A binder for the E subunit of NADH dehydrogenase I faces a mixed chemical problem. The site combines exposed aliphatic and aromatic side chains, which favor burial, with charges and backbone groups that need new partners when water is displaced.

Target sequence: MEKTNIKQTINITEALMTRIEELCSHYPEDKRKSALLPVLHEVQDAHENWLSIELQDKVAEILHIKPVEVYEVVSFYTMYNRRPIGKYMFEFCQTSPCCLNGTENLMDYTCDKLGVKVGEPTADGLFEVRGVECLGACDYAPMMQLGDFYQEHLTEAKIDQLIADCKDNKIILHDK

Starting minibinder, 64 residues: DYYFYFFFDDDFKILIEMAYKLKRRKRYSRRAERKLKKLFKRIKSKNSESKEILEYYFYYFIKR

Folding the sequences together gives this model.
């Protein structure tokens, strides 16, 4: 269970490589790093939503840039995960004044209910909680994002139901 | 064009992280989309050297 012992299977398929080259095609060869953010997004999606250091090194190789240039971007943007994350990531809006009045209490409630701290997945890998920057949805506060969907007008009871629904595999994470 | 420093501009970070969350979300927040478009125009007007990168990223994260 050591975090440092977690290994990622890296598989840059032919389809993924074709997609990466398509993203880079909008830029001259000497400006391939302009595609870094879209490339990291697509690569993360293809690798269980996280980017090991080895995978970041691979992206640097593909883009012909220094690994440190990738590491700096990955650490700066919150949408890139450098370790395995909980399957159901409860992402509470933290930066809007409207969201802050109710959000912090509900984040604390959720962490207490799950027996974890922010950024700490549950032992079964099912849940994790984090704060995120502006979701642009102050009218729906208190709110969080779960997968591709907003969960709005949250209460402790709604959070309890969401946790139960996740455990029962009733939550759809991604819109097709 | 030294785009790498642009990636660490705070306004650009906010733009991209909002765009990413909006892309992942389908049904709500026309207000959020309008805010994102206003932010995009503000950044574009402040930094003409980043115009092509901003337009590509707007297409990638919002419109595609």
């Amino acid at each position: 269970m050591e975090k440092t012992n977690i290994k990622q299977t890296i598989n840059i398929t032919e389809a993924l490589m074709t997609r990466i080259e398509e993203l880079c095609s909008h830029y001259p060869e000497d400006k391939r790093k302009s595609a870094l953010l879209p490339v990291l997004h697509e690569v993360q999606d293809a690798h269980e939503n996280w980017l090991s250091i080895e995978l970041q090194d691979k992206v640097a190789e593909i883009l012909h840039i220094k690994p440190v240039e990738v590491y700096e971007v990955v650490s700066f943007y919150t949408m890139y995960n450098r370790r395995p994350i909980g399957k159901y990531m409860f992402e509470f809006c933290q930066t809007s004044p409207c969201c802050l009045n109710g959000t912090e209490n509900l984040m604390d409630y959720t962490c207490d209910k799950l027996g974890v701290k922010v950024g700490e997945p549950t032992a079964d890998g099912l849940f994790e909680v984090r704060g995120v920057e502006c979701l642009g949805a102050c009218d729906y506060a208190p709110m969080m994002q779960l997968g591709d969907f907003y969960q709005e007008h949250l209460t402790e009871a709604k959070i309890d139901q969401l946790i139960a629904d996740c455990k029962d595999n009733k939550i759809i994470l991604h819109d097709k | 064009d030294y785009y790498f420093y642009f990636f660490f501009d705070d306004d650009f970070k906010i733009l991209i992280e909002m765009a990413y969350k909006l892309k992942r979300r389908k049904r709500y927040s026309r207000r959020a989309e309008r805010k994102l478009k206003k932010l995009f125009k503000r950044i574009k007007s402040k930094n003409s050297e980043s115009k092509e990168i901003l337009e590509y990223y707007f297409y990638y994260f919002i419109k595609r």

All structures and binding outcomes here are computed, not measured. Substitutions always belong to the binder, and target residues are identified as such.

## Mutant 1

The starting design receives D1E, F7A, E17T and Y60F. D1 has no stable partner, F7 lies against target S34, L36 and L37, and E17 and Y60 hydrogen-bond to target T78 and E42, respectively.

Computed binding goes down. A7 retains only a backbone hydrogen bond to target Y77, while T17 and F60 lose their hydrogen bonds. Lost packing and polar pairing may both contribute.

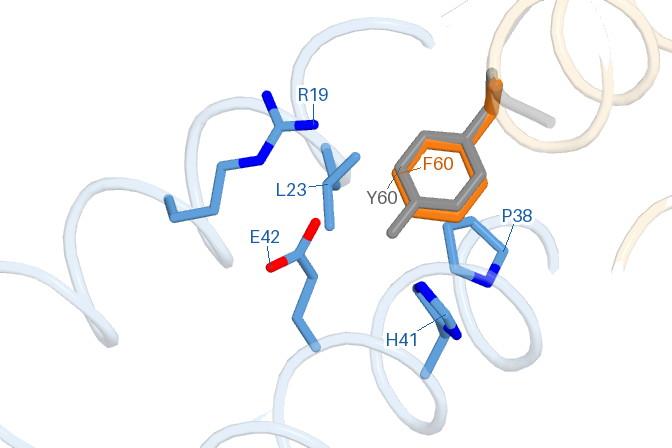
Y60F near target L23, P38, H41 and E42, with the old side chain gray, the new one orange and target residues blue. The close-ups each come from a single predicted structure, whose polar contacts are dashed; a bond that most other predictions lack is treated as absent in the text.

## Mutant 2

F8M, E17L and M18F replace a ring resting on target E72, V73 and F76, the glutamate bonded to target T78, and a methionine grazing target C134.

The predicted loss is large. The model cannot place this binder reliably, so contacts offer no explanation.

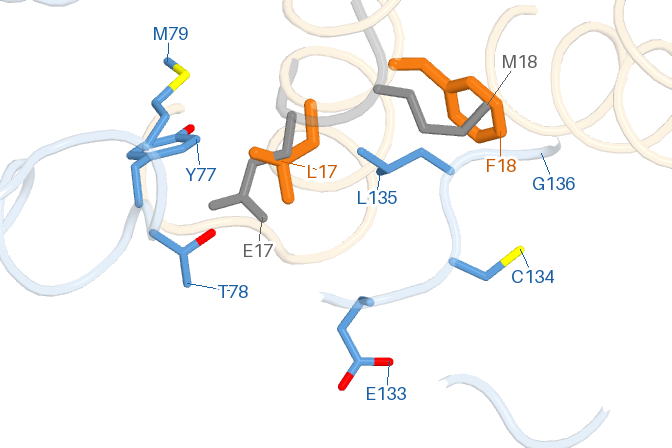
E17L and M18F with target Y77, T78 and C134.

## Mutant 3

Y3W, K13Y and M18V come together. Y3 touches target K33 and S34, K13 hydrogen-bonds to the backbone of target F76, and M18 is peripheral.

The mutant is less likely to bind, by the model. W3 adds target K31 and V18 reaches target L135, while Y13 keeps its packing without the hydrogen bond. No single cause stands out.

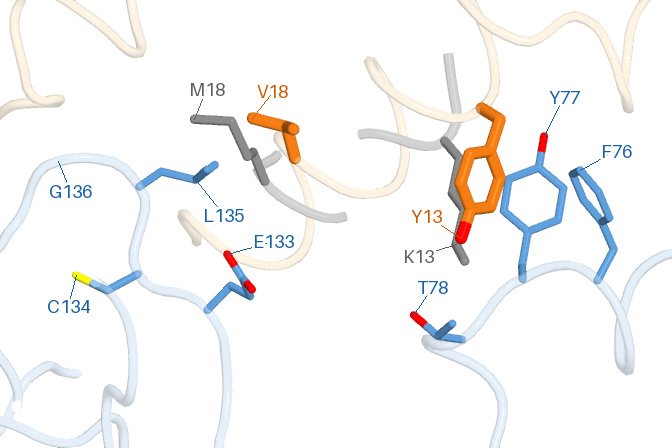
K13Y and M18V beside target F76, Y77 and L135.

## Mutant 4

The substitutions are K21R, R25H and Y56D. K21 forms a salt bridge with target E91, R25 hydrogen-bonds to target Y150, and Y56 contacts target L23, H26, Y27 and P38.

Computed binding goes up sharply, and all three are carried forward. R21 keeps the bridge, adding contact with target V132 and a backbone hydrogen bond with target Q145. H25 and D56 engage less than their predecessors. Arginine's longer reach and broad charged group may suit this partly nonpolar patch, although its effect is not isolated.

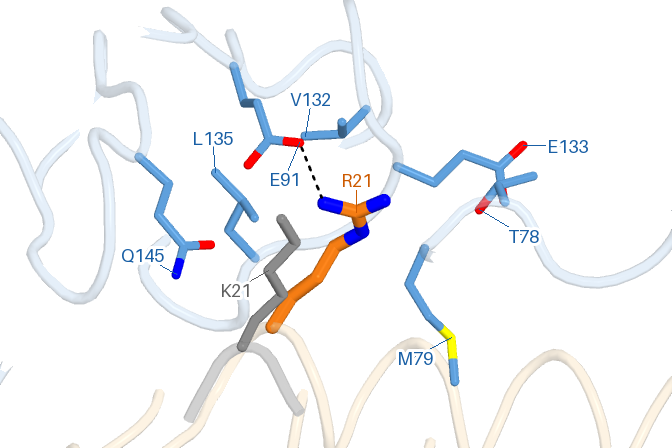
K21R among target E91, V132, L135 and Q145.

## Mutant 5

Mutant 4, the best design so far, receives K13M, Y20Q, R21N and H25F. K13 bonds to target F76, Y20 covers target H41 and M79, R21 pairs with target E91, and H25 touches target Y150.

The combination is computed to be unfavorable. F25 spreads over more surface, but M13 loses its hydrogen bond, Q20 leaves target M79, and N21 forms no salt bridge. The added packing apparently cannot compensate.

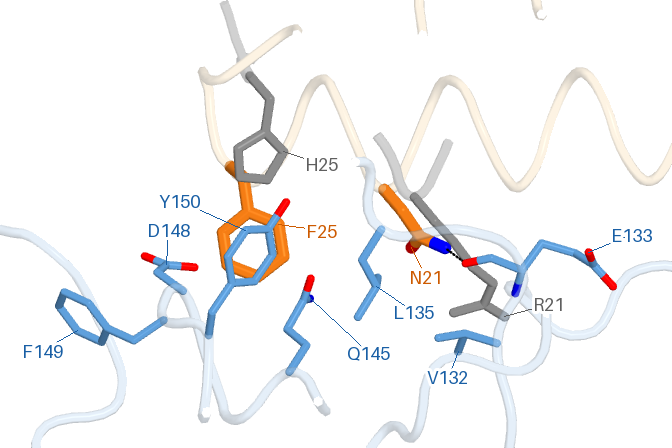
R21N and H25F near target L135, Q145, F149 and Y150.

## Mutant 6

D10W and R31F alter marginal contacts, while Y60V removes a ring that lies on target L23 and hydrogen-bonds to target P38, H41 and E42.

A large predicted loss follows. W10 meets target F76 and F31 meets target C134 and C138, but V60 retains only target P38. Valine probably lacks both the reach and the polarity to replace tyrosine.

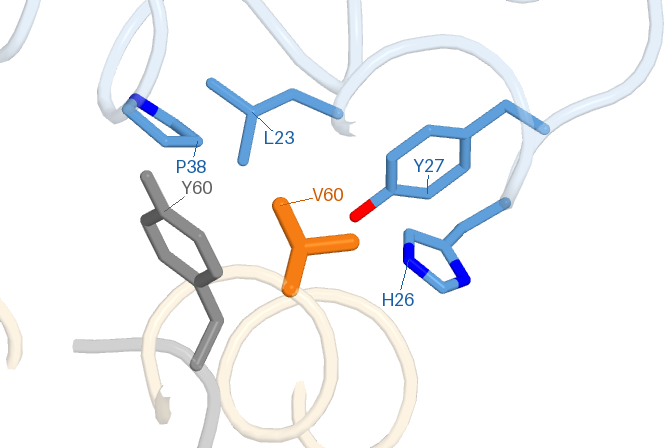
Y60V near target L23 and P38, with the old binder overlaid on the new pose.

## Mutant 7

This mutant combines F4N, F12Y, R31K and F61D. F4 touches target E72, F12 and R31 make glancing contacts, and F61 sits against target L37, H41 and M79.

Computed binding goes down. The binder shifts, and although K31 pairs with target D139, N4, Y12 and D61 have no lasting contacts. A carboxylate seems poorly matched to the largely hydrophobic patch that F61 covers.

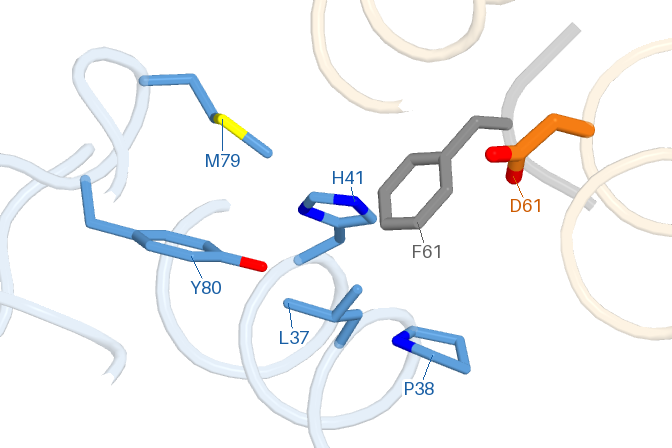
F61D beside target L37, H41 and M79.

## Mutant 8

F8L, H25L, Y28R and I53F are tried together. F8 rests on target E72, V73 and F76, H25 on target Y150, and I53 on target Y27 and S34, while Y28 grazes target G136.

By the model, binding becomes less likely. L8 keeps the same neighbors and L25 adds target F149, but R28 disengages and F53 makes only light contact. Binder K23 also loses its salt bridge to target D148, so the cost may be distributed.

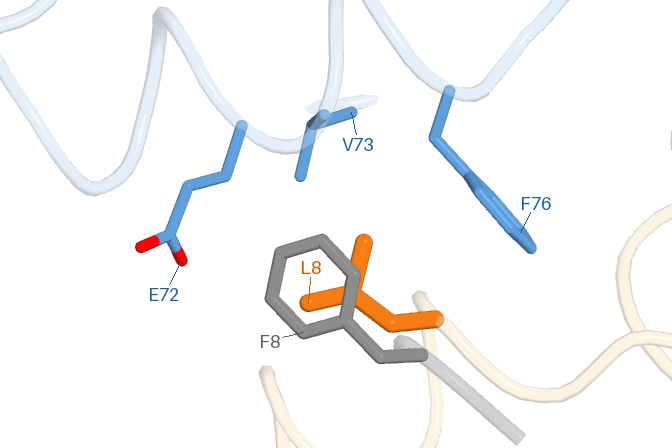
F8L against target E72, V73 and F76.

## Mutant 9

Y3S, F7T, K13L and R24N change residues touching, in order, target K31, L36 and L37, F76 and Y77, and D175.

Computed binding is about unchanged, and mutant 4 is retained. S3 disengages, T7 keeps only its backbone bond to target Y77, L13 packs without a hydrogen bond, and N24 touches target D148 and D175. The ring at 7 and the charge at 13 thus appear dispensable here, perhaps offset by new contacts from binder Y2 and F4.

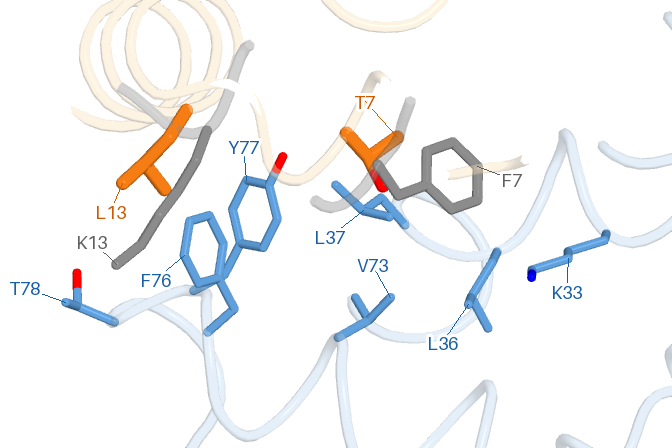
F7T and K13L near target L36, L37, F76 and Y77.

## Mutant 10

In F8I, R21M, R31L and I53T, the old F8 and I53 pack near target F76 and Y27, respectively, R21 bridges to target E91, and R31 brushes target P97 and C138.

The set is computed to be strongly unfavorable. I8 keeps its neighbors, while L31 and T53 make little contact. M21 lies against target V132, L135 and Q145 without the salt bridge, suggesting that nonpolar bulk cannot replace the charge.

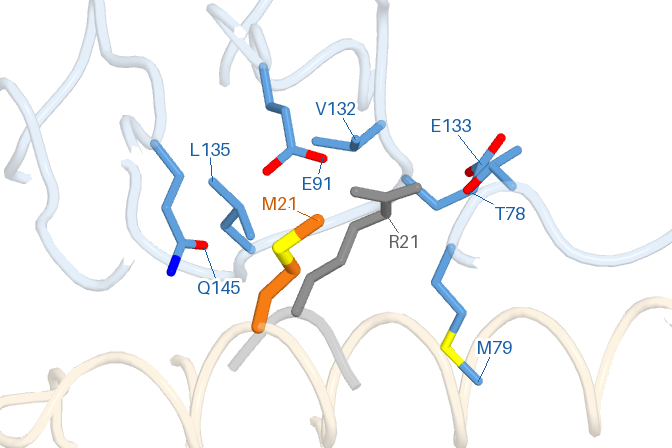
R21M among target E91, V132, L135 and Q145.

## Mutant 11

F8L, E17Q and R21S alter the ring on target F76, the glutamate bonded to target T78, and the arginine paired with target E91.

Computed binding goes down steeply. L8 and Q17 preserve most contacts, whereas S21 only hydrogen-bonds to target Q145. Losing arginine's charge and reach is the likeliest cause.

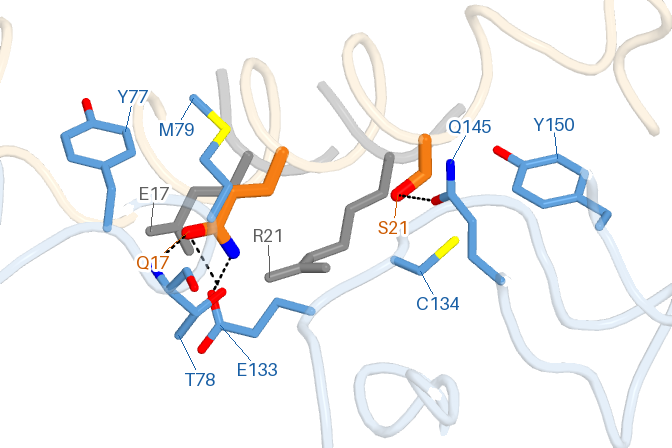
R21S and E17Q with target Y77, T78 and Q145.

## Mutant 12

Y20S, S29Y and Y60D replace two tyrosines contacting target H41 and a serine whose backbone bonds to that of target G136.

The result is a predicted loss. S20 scarcely reaches target H41 and M79, Y29 has no stable partner, and D60 bonds to target H26 and Y27 instead. These new bonds probably cannot repay the lost aromatic packing.

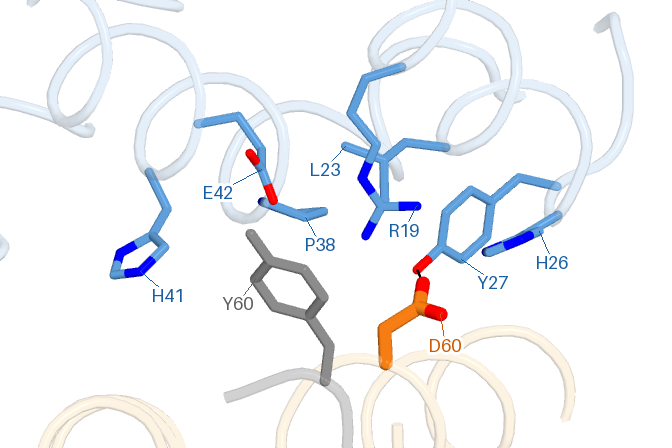
Y60D amid target H26, Y27, P38, H41 and E42.

## Mutant 13

Here the substitutions are I14R, R24K, I53F and Y57Q. I14 has no regular partner, R24 pairs with target D175, and I53 touches target Y27 and S34. Y57 covers target L37 and P38 and bonds to the backbone of target S34.

There is a predicted gain, making this the best design so far. R14 forms a salt bridge with target E133, K24 disengages, and F53 rests on target Y27. Q57 keeps the bond to target S34 and adds one to target Y27. The new polar pairings plausibly share the credit.

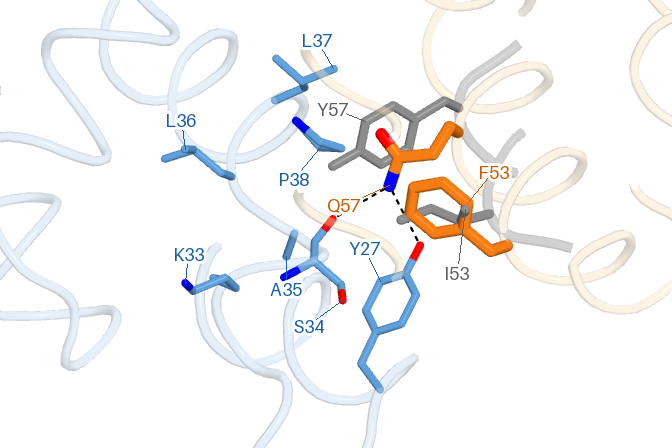
Y57Q and I53F near target Y27, S34, L37 and P38.

## Mutant 14

Mutant 13 receives D1Y, R27S, S29T and Q57L. The first three positions only skim the target, whereas Q57 hydrogen-bonds to target Y27 and S34.

The model makes this mutant far less likely to bind. Y1, S27 and T29 are unengaged, and L57 touches target P38 but loses both bonds. Binder Y60 also loses hydrogen bonds, suggesting a disturbed polar network.

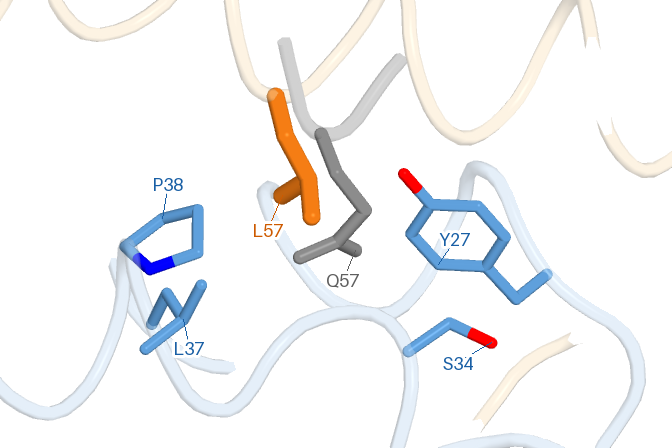
Q57L beside target Y27, S34 and P38.

## Mutant 15

F4L, F7M and M18L exchange hydrophobic residues. F4 contacts target K33 and E69, F7 spans target S34, L36, L37 and V73, and M18 touches target L135.

Computed binding goes down. L4 retains target K33, M7 retains target S34 and its backbone bond, and L18 loses contact. Since mutant 9 tolerates losing F7, the cost may be cumulative.

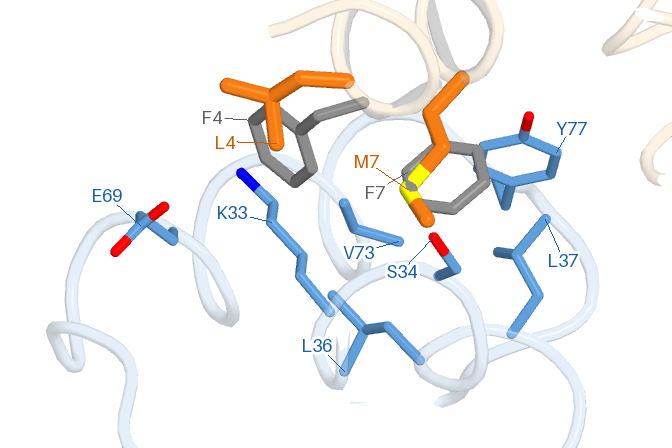
F7M and F4L with target K33, S34, L36, L37 and E69.

## Mutant 16

Y28R, D56P and F61L replace a tyrosine on target Y150, an aspartate bonded to target H26 and Y27, and a ring covering target L37, P38, H41 and M79.

The predicted loss is large. R28 and L61 lose contact, while P56 packs without hydrogen bonds. Leucine may be too small for this patch, and proline may strain the helix.

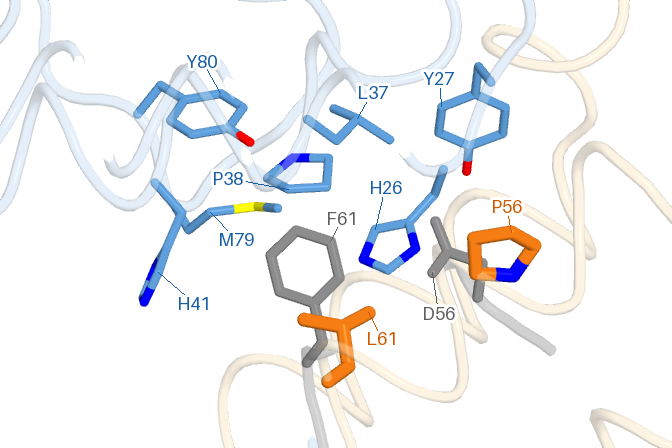
D56P and F61L near target H26, Y27, L37, H41 and M79.

## Mutant 17

F8L, K23G and Q57H alter the ring on target E72, V73 and F76, the salt bridge to target D148, and the bonds to target Y27 and S34.

Computed binding holds roughly steady, and the substitutions are not kept. L8 touches only target F76, and G23 disengages. H57 preserves the bond to target S34 and lies on target L37 and P38, which may offset those losses.

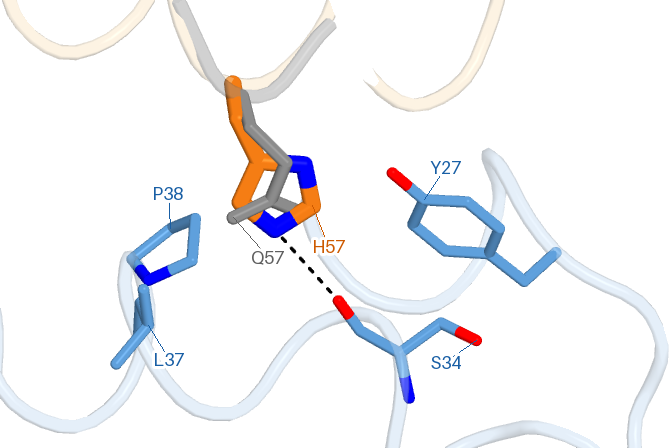
Q57H among target Y27, S34, L37 and P38.

## What the predictions favor

The best design overall is mutant 13, carrying I14R, K21R, R24K, R25H, I53F, Y56D and Y57Q. Its modelled interface is confident, and its computed binding is far above that of the start.

Final sequence: DYYFYFFFDDDFKRLIEMAYRLKKHKRYSRRAERKLKKLFKRIKSKNSESKEFLEDQFYYFIKR

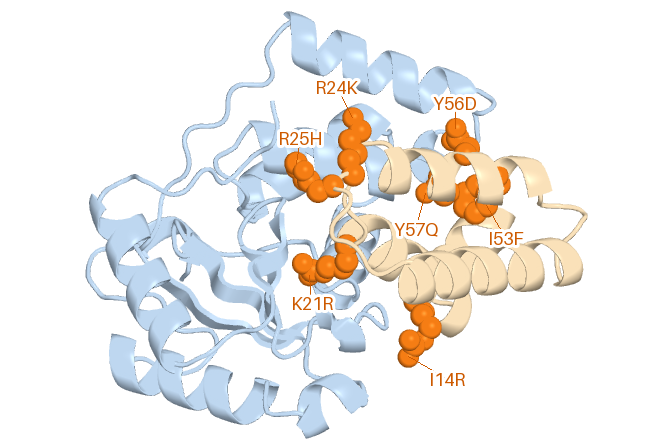
The final complex, with the target pale blue, the binder pale orange and side chains that differ from the start as orange spheres.

Because substitutions come in groups, each positional preference is an inference. The predictions favor long cationic side chains facing target glutamates: arginine at 21 for target E91 and probably at 14 for target E133. They favor aromatic Y20, Y60 and F61 over the patch of target L37, P38, H41 and M79, with Y60 also hydrogen-bonding to target E42. Polar partners complete the interface: E17 for target T78, D56 for target H26 and Y27, and glutamine or histidine at 57 for the backbone of target S34.

Binder positions 7, 8, 13, 23 and 24 tolerate change in some combinations. The predictions disfavor neutral residues at 21, small or acidic ones at 60 and 61, and leucine at 57, and added hydrophobic contact elsewhere does not appear to rescue these changes.